# Sequence changes in an 85-residue minibinder against the protein component of ribonuclease P

The target is the protein component of ribonuclease P from Alphaproteobacteria, the protein partner of the RNA in the enzyme that trims the 5′ ends of precursor transfer RNAs. The sequence used may be one domain of it.

Target sequence: MTGLETIPKRRDFVLVSTHGRRYAMPGLVLQMRDRGDDAGARLGITASKKIGNAVARNRAKRRLRAVADEYLACHGQPGHDYVLIARYNTNSLEWSALADSLNIALNKVQNTAASDQTATSAKNHRKTDGQKDHSA

Starting binder: DEDEEDEEYYEMIADKTEEGIEKMEKFAKENGADSYEEILGNMSKKNKGAKEKVEEVSEDTLTFTFTLKVNGKTKTLTSTMTYPQ

This is the structural model for those sequences.
Amino acid sequence: MTGLETIPKRRDFVLVSTHGRRYAMPGLVLQMRDRGDDAGARLGITASKKIGNAVARNRAKRRLRAVADEYLACHGQPGHDYVLIARYNTNSLEWSALADSLNIALNKVQNTAASDQTATSAKNHRKTDGQKDHSA
Amino acid sequence: DEDEEDEEYYEMIADKTEEGIEKMEKFAKENGADSYEEILGNMSKKNKGAKEKVEEVSEDTLTFTFTLKVNGKTKTLTSTMTYPQ
Repeated sequence: MTGLETIPKRRDFVLVSTHGRRYAMPGLVLQMRDRGDDAGARLGITASKKIGNAVARNRAKRRLRAVADEYLACHGQPGHDYVLIARYNTNSLEWSALADSLNIALNKVQNTAASDQTATSAKNHRKTDGQKDHSA
Repeated sequence: DEDEEDEEYYEMIADKTEEGIEKMEKFAKENGADSYEEILGNMSKKNKGAKEKVEEVSEDTLTFTFTLKVNGKTKTLTSTMTYPQ
């Protein structure tokens, strides 16, 4: 499944950590940031060095990508960047536990962020005092 | 300039995130709560009110707040992380 593009730049990855929302679960941390555009959702995956050597970290990232392909690709919101972080115990959890963690984390980050942040910044220019808003 | 440098940078972000989680777990244990992972995994009935909030303080500095309810009492940890540019 290739519905999610990779976050292409370090700055974009960092912005998810500094301007996004975060929720930690067993086996993963999920972060999300509203980019403010209509492009597709994007995903970045990284792993803590506490997992072990490069082989172990790559395995953890592969497991998170598989879970993300199944759940985040279908439920991720356009215009948003997501970061998944593998944790020290990612490799020891069953796949279903990782999936449960992702689903819970996704609900947490999307429910809080989508309702509050989007309404504030986008709505100011759309005030319906004038009649011209309908004609667009 | 290289994708390998980005990968190491991303791993640093993961390490800092894990460090923050360890602080929250220590805080939970010190205040008589179940472990942080049990709380966030919805495995604890006495800590269902636990919350984490993350706010940017500056371009590369975050403050996070972790709040617990244990036996009706509210306890709060506030911590700050810096992400090198």

Structures and outcomes alike are computed, not measured: each verdict on binding reflects how a structure prediction model scores the variant's interface. Whether any of these designs really binds is unknown.

The target's surface here is rich in arginine and lysine, and the starting binder is rich in glutamate and aspartate. In the starting model, the binder's first helix lies across the site. Asp6 pairs with the target's Arg10, Glu7 with Lys61, Glu11 with Arg57, Glu18 with Arg87 and Glu22 with Lys50. Among these charges, Tyr10 covers the target's Arg10, Phe13 and Thr46. Farther along the binder, Leu40 in a loop rests on Tyr23, and Glu52 in the first strand pairs with Arg22. Each round below applies one or two changes to the parent, the best design so far.

1. The first round makes one change, glutamate 11 to tryptophan, in the middle of the first helix. It is predicted to be severely harmful, and the parent stays. In the parent, Glu11 forms a salt bridge with the target's Arg57, and its backbone hydrogen-bonds to Thr46. The variant yields no reliable placement on the target, so there are no new contacts to read. A likely reason is that tryptophan puts a large neutral ring where a negative charge had met an arginine.

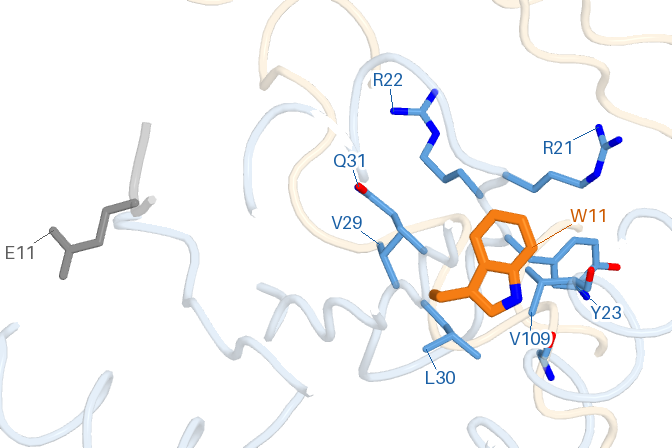
Close-up of glutamate 11 to tryptophan, laid onto the earlier design's pose, with the old side chain gray, the new one orange and target residues, including Arg22, Tyr23 and Val29, blue. Here and below, any dashes link polar atoms that lie close in one sampled model; the description keeps to bonds found in a majority of the models.

2. The second round changes asparagine 42 to aspartate, in the loop between the helix and the first strand. The variant is superior by the score and becomes the new parent. Asn42 had no lasting contact with the target, and Asp42 only grazes Tyr23. The clearer gains lie elsewhere: the binder's Glu59 now rests on Arg11 and Leu15, and its backbone hydrogen-bonds to Thr18. The contacts do not show how residue 42 brings this about, though an added negative charge plausibly suits so basic a target.

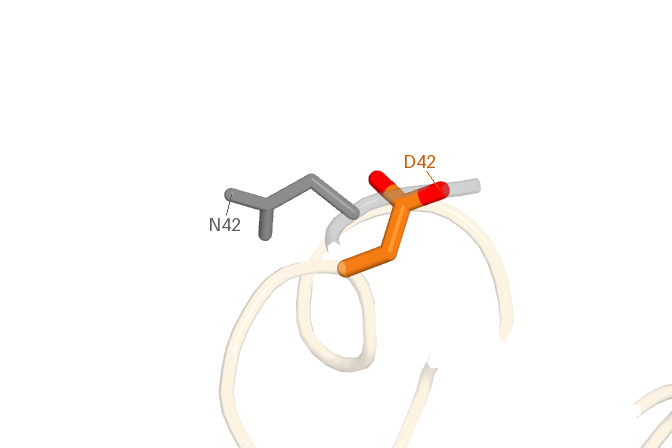
Close-up of asparagine 42 to aspartate, with the old binder laid onto the new pose and no target residue close enough to be drawn.

3. Two changes come together in this round: alanine 14 to threonine, in the first helix, and glutamate 59 to threonine, in a loop. The pair comes out far behind in the prediction, and the parent is kept. Ala14 sits against the target's Ala47, Ser48 and Ile85, while Glu59 forms a salt bridge with Arg11. The model finds no trustworthy pose for the variant. Threonine is bulkier than alanine and lacks glutamate's charge, so either change could be to blame; the round cannot separate them.

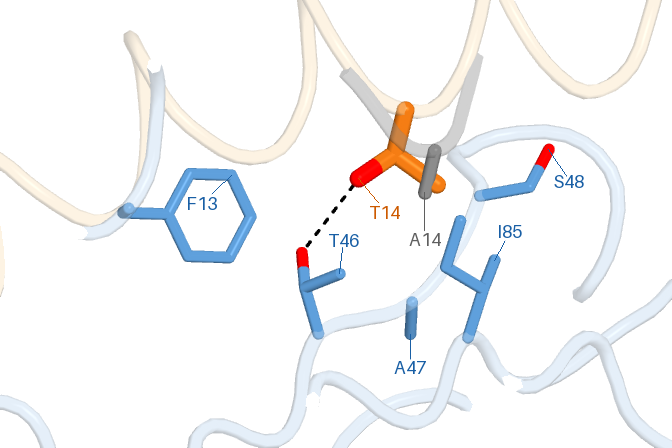
Close-up of alanine 14 to threonine, with the target's Phe13, Thr46, Ala47, Ser48 and Ile85 drawn.

4. Here the first strand takes two changes, glutamate 52 to methionine and glutamate 56 to glutamine. Together they are predicted to be harmless, with no real difference from the parent, which is retained. Met52 gives up the salt bridge with Arg22 and only brushes Asp116 and Gln117. Gln56 stays against His19 and adds a hydrogen bond to it. Glu59 loses its contacts with Arg11, but Thr17 reaches Val29, Ile21 reaches Arg87 and Phe64 reaches Arg22. These gains may offset the lost charge pairs.

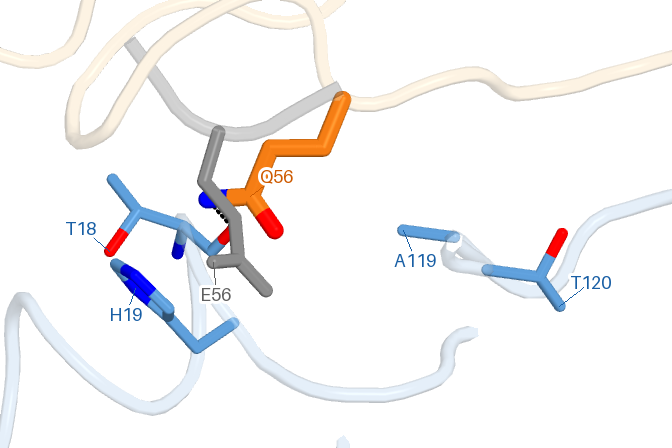
Close-up of glutamate 56 to glutamine, with the target's Thr18, His19, Ala119 and Thr120 drawn.

5. This round pairs tyrosine 10 to histidine, in the helix, with glutamate 56 to tryptophan, in the first strand. The variant is inferior by the score, and the parent carries on. His10 still touches Phe13 and keeps its backbone hydrogen bond to Thr46, but it no longer covers Arg10 or the side of Thr46. Trp56 gains Val14 and Leu15 besides His19. Meanwhile Glu59 loses its salt bridge with Arg11. Histidine's smaller ring may cover less of the target than tyrosine's, but the two changes cannot be judged apart.

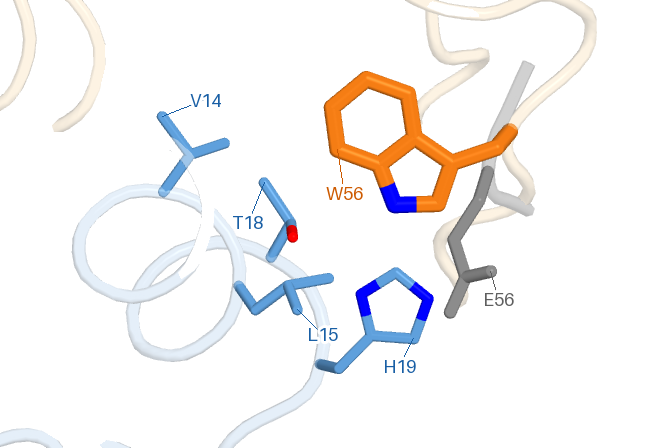
Close-up of glutamate 56 to tryptophan, with the old binder laid onto the new pose and the target's Val14, Leu15, Thr18 and His19 drawn.

6. Aspartate 6 to leucine, near the start of the helix, is combined with tyrosine 36 to arginine, in the loop after it. The combination is predicted to be strongly harmful and is not carried forward. Leu6 still lies on the target's Arg10 but cannot form the salt bridge Asp6 had made. Arg36 meets Tyr88, yet it also comes close to Arg87, another positive charge. The binder shifts on the target, and Tyr10 loses Arg10. Both changes make the binder less negative, which probably suits this basic surface poorly, though their shares are unknown.

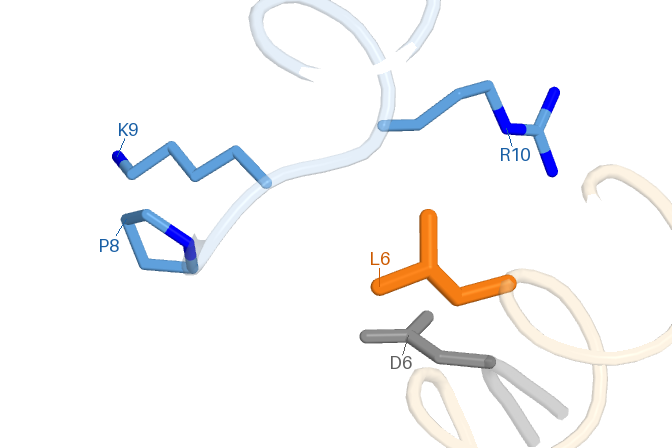
Close-up of aspartate 6 to leucine, with the target's Pro8, Lys9 and Arg10 drawn.

7. A single change, aspartate 15 to histidine, is made on the helix. It comes out behind in the prediction, so the parent is unchanged. Asp15 hydrogen-bonds to Ser48 and to the backbone of Lys49, and also lies against Lys49. His15 has none of these contacts and rests on Lys50 instead. Nearby, Glu18 exchanges its salt bridge with Arg87 for a hydrogen bond to Ser48. The likely cost is the loss of a negative side chain beside the target's lysines.

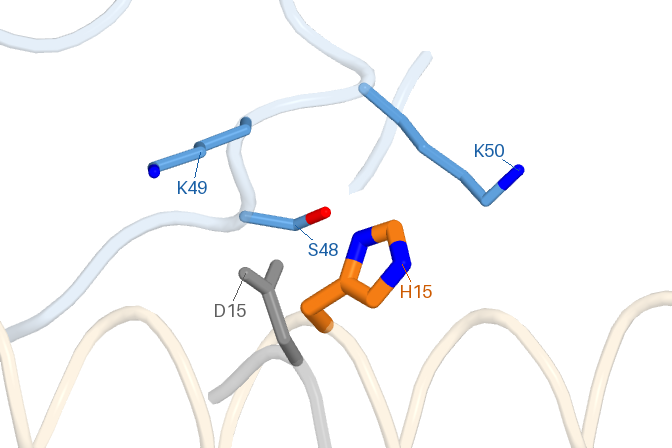
Close-up of aspartate 15 to histidine, with the target's Ser48, Lys49 and Lys50 drawn.

8. Two loop positions become aromatic: glutamate 2 to tyrosine, near the binder's start, and leucine 40 to tyrosine. The double variant is superior by the score, and both changes pass into the new parent. Tyr2 makes no lasting contact in this model, while Tyr40 rests on Ala24 where Leu40 had rested on Tyr23. The pose shifts, and Glu18 now lies along Arg87 and Tyr88, with a hydrogen bond to the backbone of Tyr88. Those contacts may underlie the gain, but neither tyrosine can be credited alone.

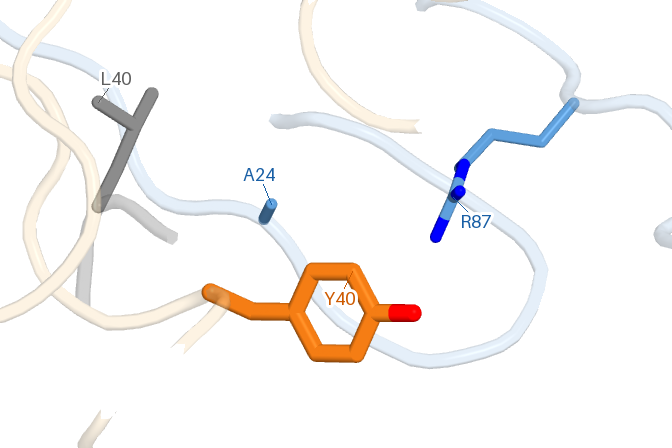
Close-up of leucine 40 to tyrosine, with the old binder laid onto the new pose and the target's Ala24 and Arg87 drawn.

9. The helix receives two changes, glutamate 7 to methionine and glutamate 11 to proline. They are predicted to be severely harmful together, and the parent stands. In the parent, Glu7 pairs with Lys61, and Glu11 pairs with Arg57 while its backbone bonds to Thr46. The variant has no dependable pose. Both negative charges are gone, and proline commonly disrupts a helix when placed within one, so a damaged helix is a reasonable suspicion.

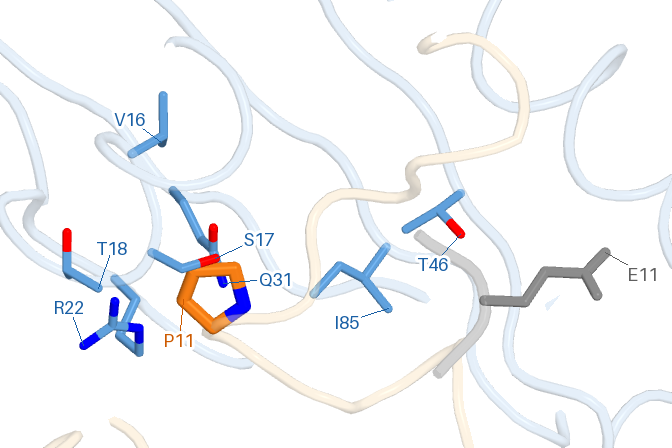
Close-up of glutamate 11 to proline, laid onto the earlier design's pose, with target residues including Ser17, Arg22, Thr46 and Ile85 drawn.

10. Proline at 11 appears again, this time with glutamate 7 to serine. Again the variant falls far behind in the prediction, and the parent is kept. The same salt bridges, to Lys61 and Arg57, are at stake, and again no usable pose emerges. Serine is small and polar where methionine was long and nonpolar, yet the outcome is equally poor. That fits a problem with the shared proline, although Glu7 is lost in both rounds and its part remains open.

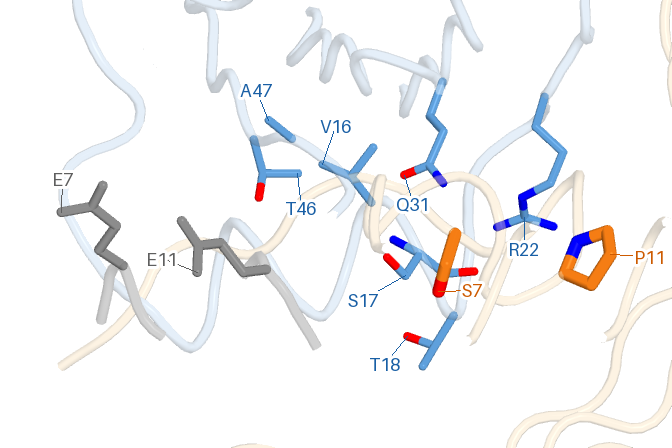
Close-up of glutamate 11 to proline and glutamate 7 to serine, laid onto the earlier design's pose, with target residues including Ser17, Arg22, Thr46 and Ala47 drawn.

11. This round returns loop position 42 to its original residue, aspartate 42 to asparagine, in the current parent. The variant is inferior by the score, and aspartate remains. Neither residue has a lasting contact of its own here. The pose shifts, however, and Glu18 loses Arg87 and Tyr88, while Asp1 gains a salt bridge with Arg65 and Ile21 gains Ala24. As in the second round, aspartate is favored over asparagine; its negative charge may help at a distance, but the contacts do not prove it.

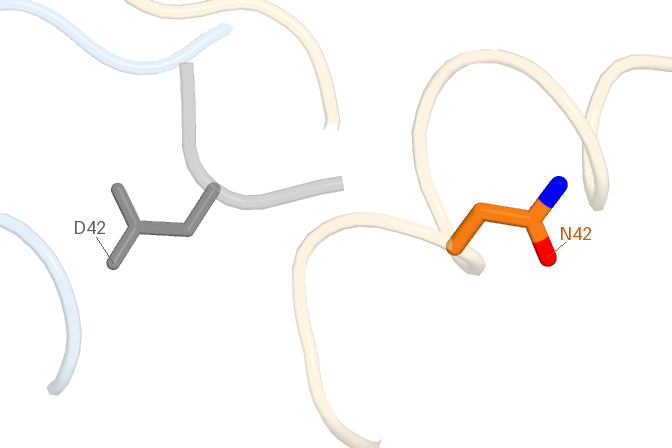
Close-up of aspartate 42 to asparagine, with the old binder laid onto the new pose and no target residue close enough to be drawn.

12. Threonine 17 to tryptophan enlarges a side chain in the helix. The change is predicted to be harmless, leaving the score about level, and the parent is not replaced. Thr17 touches Ile85; Trp17 keeps that contact and adds Arg22. Asp1 also reaches Thr6, and Glu11 reaches Lys49. The site evidently has room for the large ring in the model, but why the added contacts bring no predicted benefit is not clear from them.

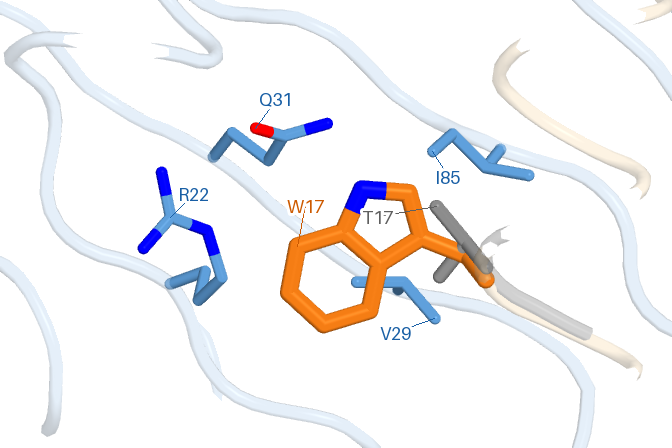
Close-up of threonine 17 to tryptophan, with the target's Arg22, Val29, Gln31 and Ile85 drawn.

13. One helix change follows, isoleucine 21 to leucine. It comes out ahead in the prediction and is carried forward as the new parent. Ile21 only skims Ala24, Val29 and Arg87, whereas Leu21 settles firmly against Ala24 and Arg87. The two side chains are equally nonpolar and nearly equal in size, so the difference probably lies in shape, with leucine filling this spot better.

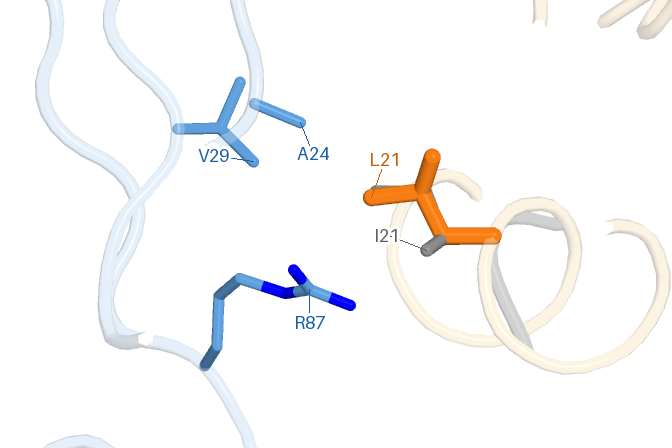
Close-up of isoleucine 21 to leucine, with the target's Ala24, Val29 and Arg87 drawn.

14. In the loop, glycine 41 to tyrosine puts a large side chain where there was none. The variant is far inferior by the score, and the parent holds. Gly41 had merely skirted Tyr23, and Tyr41 finds no lasting partner. The pose shifts: Tyr40 gains Tyr23 and Leu62 gains Thr18, but Glu18 loses Ser48, Arg87 and the backbone of Tyr88. The loop probably has little room for such bulk at this point.

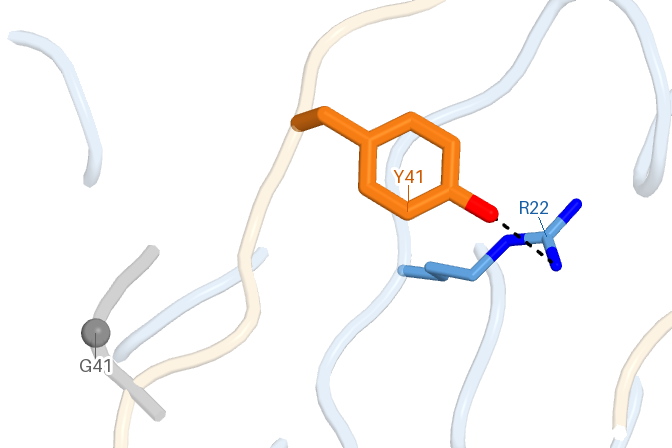
Close-up of glycine 41 to tyrosine, with the old binder laid onto the new pose and the target's Arg22 drawn.

15. Methionine 43 to asparagine is the next loop change. It is predicted to be strongly harmful, and methionine stays in the parent. Met43 lies against the target's Arg22 and Ala24; Asn43 holds on to neither. With the shift in pose, Tyr36 leaves Pro26, Val54 leaves Ser17, and Glu18 loses its bond to the backbone of Tyr88. Asparagine is shorter and polar, so it probably cannot replace methionine's nonpolar cover.

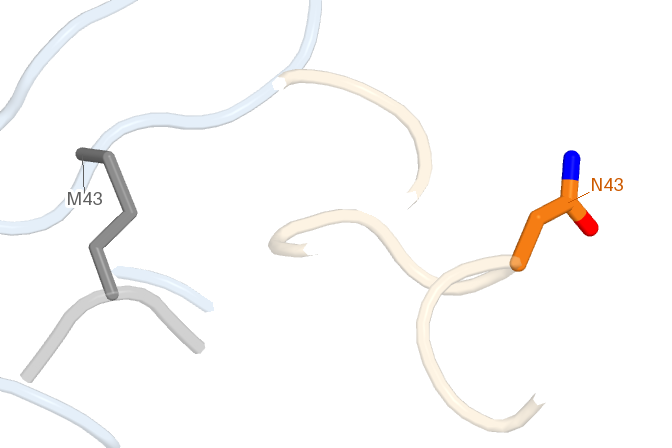
Close-up of methionine 43 to asparagine, with the old binder laid onto the new pose and no target residue close enough to be drawn.

16. At the very start of the chain, aspartate 1 becomes glutamine. This is predicted to be harmless, with the score essentially unchanged, and the parent is retained. Asp1 makes only slight contact with Thr6, and Gln1 makes none that lasts. With so little contact to lose, the loss of one negative charge here seems to matter little.

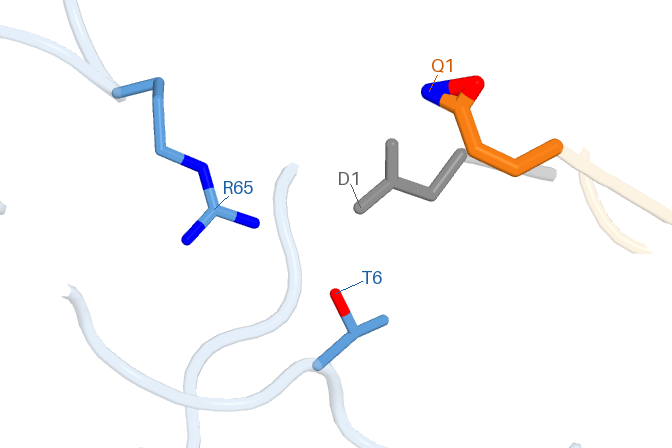
Close-up of aspartate 1 to glutamine, with the target's Thr6 and Arg65 drawn.

17. Asparagine at 43 is tried once more, now with glutamate 38 to valine in the same loop. The pair comes out far behind in the prediction, and the parent is unchanged. Val38 just grazes Arg22, Tyr23 and Ala24, while Asn43 again loses Met43's hold on Arg22 and Ala24. Glu18 also loses Ser48, Arg87 and Tyr88. Since asparagine 43 did as poorly by itself, it is probably the main burden; valine 38 does not rescue it.

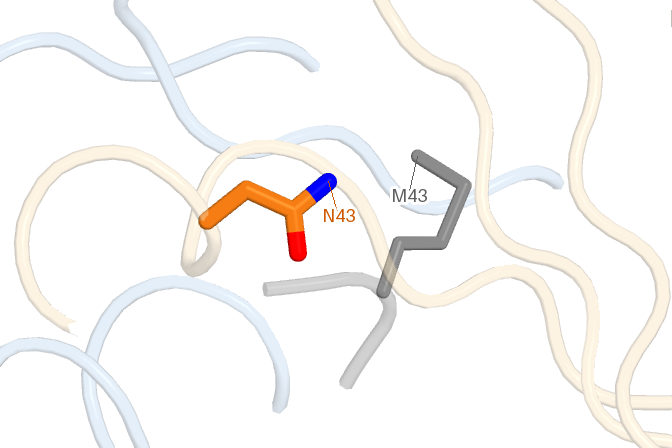
Close-up of methionine 43 to asparagine, with the old binder laid onto the new pose and no target residue close enough to be drawn.

18. Glutamate 56 to glutamine, in the first strand, now stands alone. It is far inferior by the score, and glutamate is kept. In this parent Glu56 forms a salt bridge with the target's Arg11; Gln56, being neutral, cannot, and it rests on His19. The pose shifts, and Val54 loses Ser17 and Thr18. In the fourth round glutamine was tolerated alongside methionine 52, but there the parent's Glu56 touched only His19, so there was no such charge pair to lose.

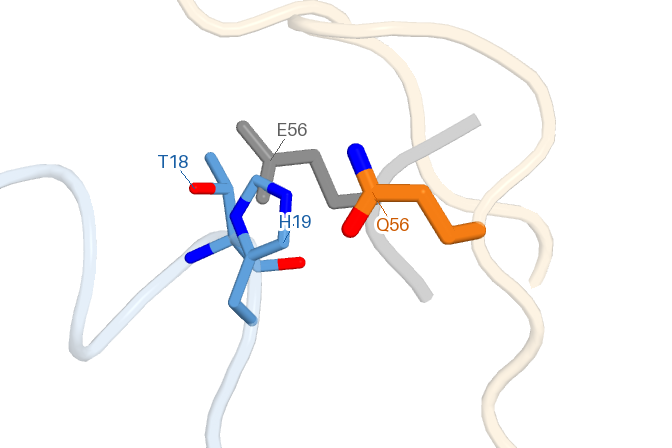
Close-up of glutamate 56 to glutamine, with the old binder laid onto the new pose and the target's Thr18 and His19 drawn.

19. Last comes tyrosine 10 to alanine, on the helix. The change is predicted to be severely harmful, and the parent remains. Tyr10 covers Arg10, Phe13 and Thr46, and its side chain hydrogen-bonds to the backbone of Arg10. Ala10 keeps some contact with Phe13 and Thr46, as well as the backbone bond to Thr46, but loses Arg10 entirely. Asp6 loses its salt bridge with Arg10 too. The missing aromatic ring probably explains much of the drop.

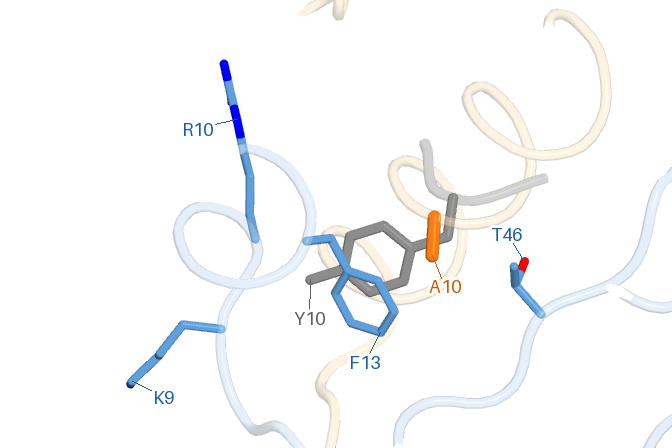
Close-up of tyrosine 10 to alanine, with the target's Lys9, Arg10, Phe13 and Thr46 drawn.

The overall best is therefore the parent set in the thirteenth round, which carries tyrosine 2, leucine 21, tyrosine 40 and aspartate 42. It is predicted to be far better than the starting design, and its modelled interface is confident. In it, Tyr2 does reach the target, resting on Thr6 and Phe13.

Final binder: DYDEEDEEYYEMIADKTEEGLEKMEKFAKENGADSYEEIYGDMSKKNKGAKEKVEEVSEDTLTFTFTLKVNGKTKTLTSTMTYPQ

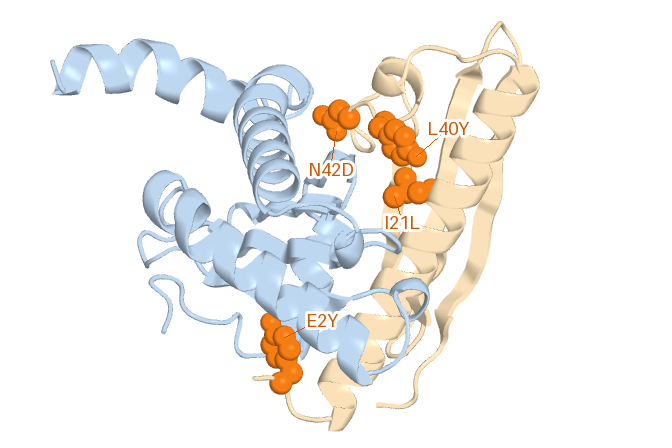
The whole final complex, with the target pale blue, the binder pale orange and the side chains that differ from the start shown as orange spheres.

What this target wants, as far as the predictions go, is a negatively charged helix with a few well-placed nonpolar and aromatic side chains. Position 11 favors glutamate, facing Arg57: tryptophan fares badly alone, and proline does so in both pairings. Aspartate at 15 is favored over histidine beside Ser48 and Lys49. Glutamate at 56 matters once it pairs with Arg11, though not in every parent. Acidic residues at 6, 7 and 59 also face basic partners, but they were changed only in company, so their separate worth is unsettled.

Position 10 calls for a full aromatic side chain over Arg10, Phe13 and Thr46; alanine is far too little, and histidine came out behind in a double change. Position 21 favors leucine against Ala24 and Arg87, and position 43 a long nonpolar side chain such as methionine against Arg22 and Ala24. At 42, aspartate beats asparagine in both directions of the exchange, for reasons the contacts leave open. Tyrosines at 2 and 40 are favored only as a pair.

The predictions advise against proline within the helix, bulk at glycine 41 and asparagine at 43. Adding positive charge near Arg87 also looks unwise, though that rests on one combined change. Positions 1 and 17 appear forgiving, and so offer little predicted gain from the changes tried.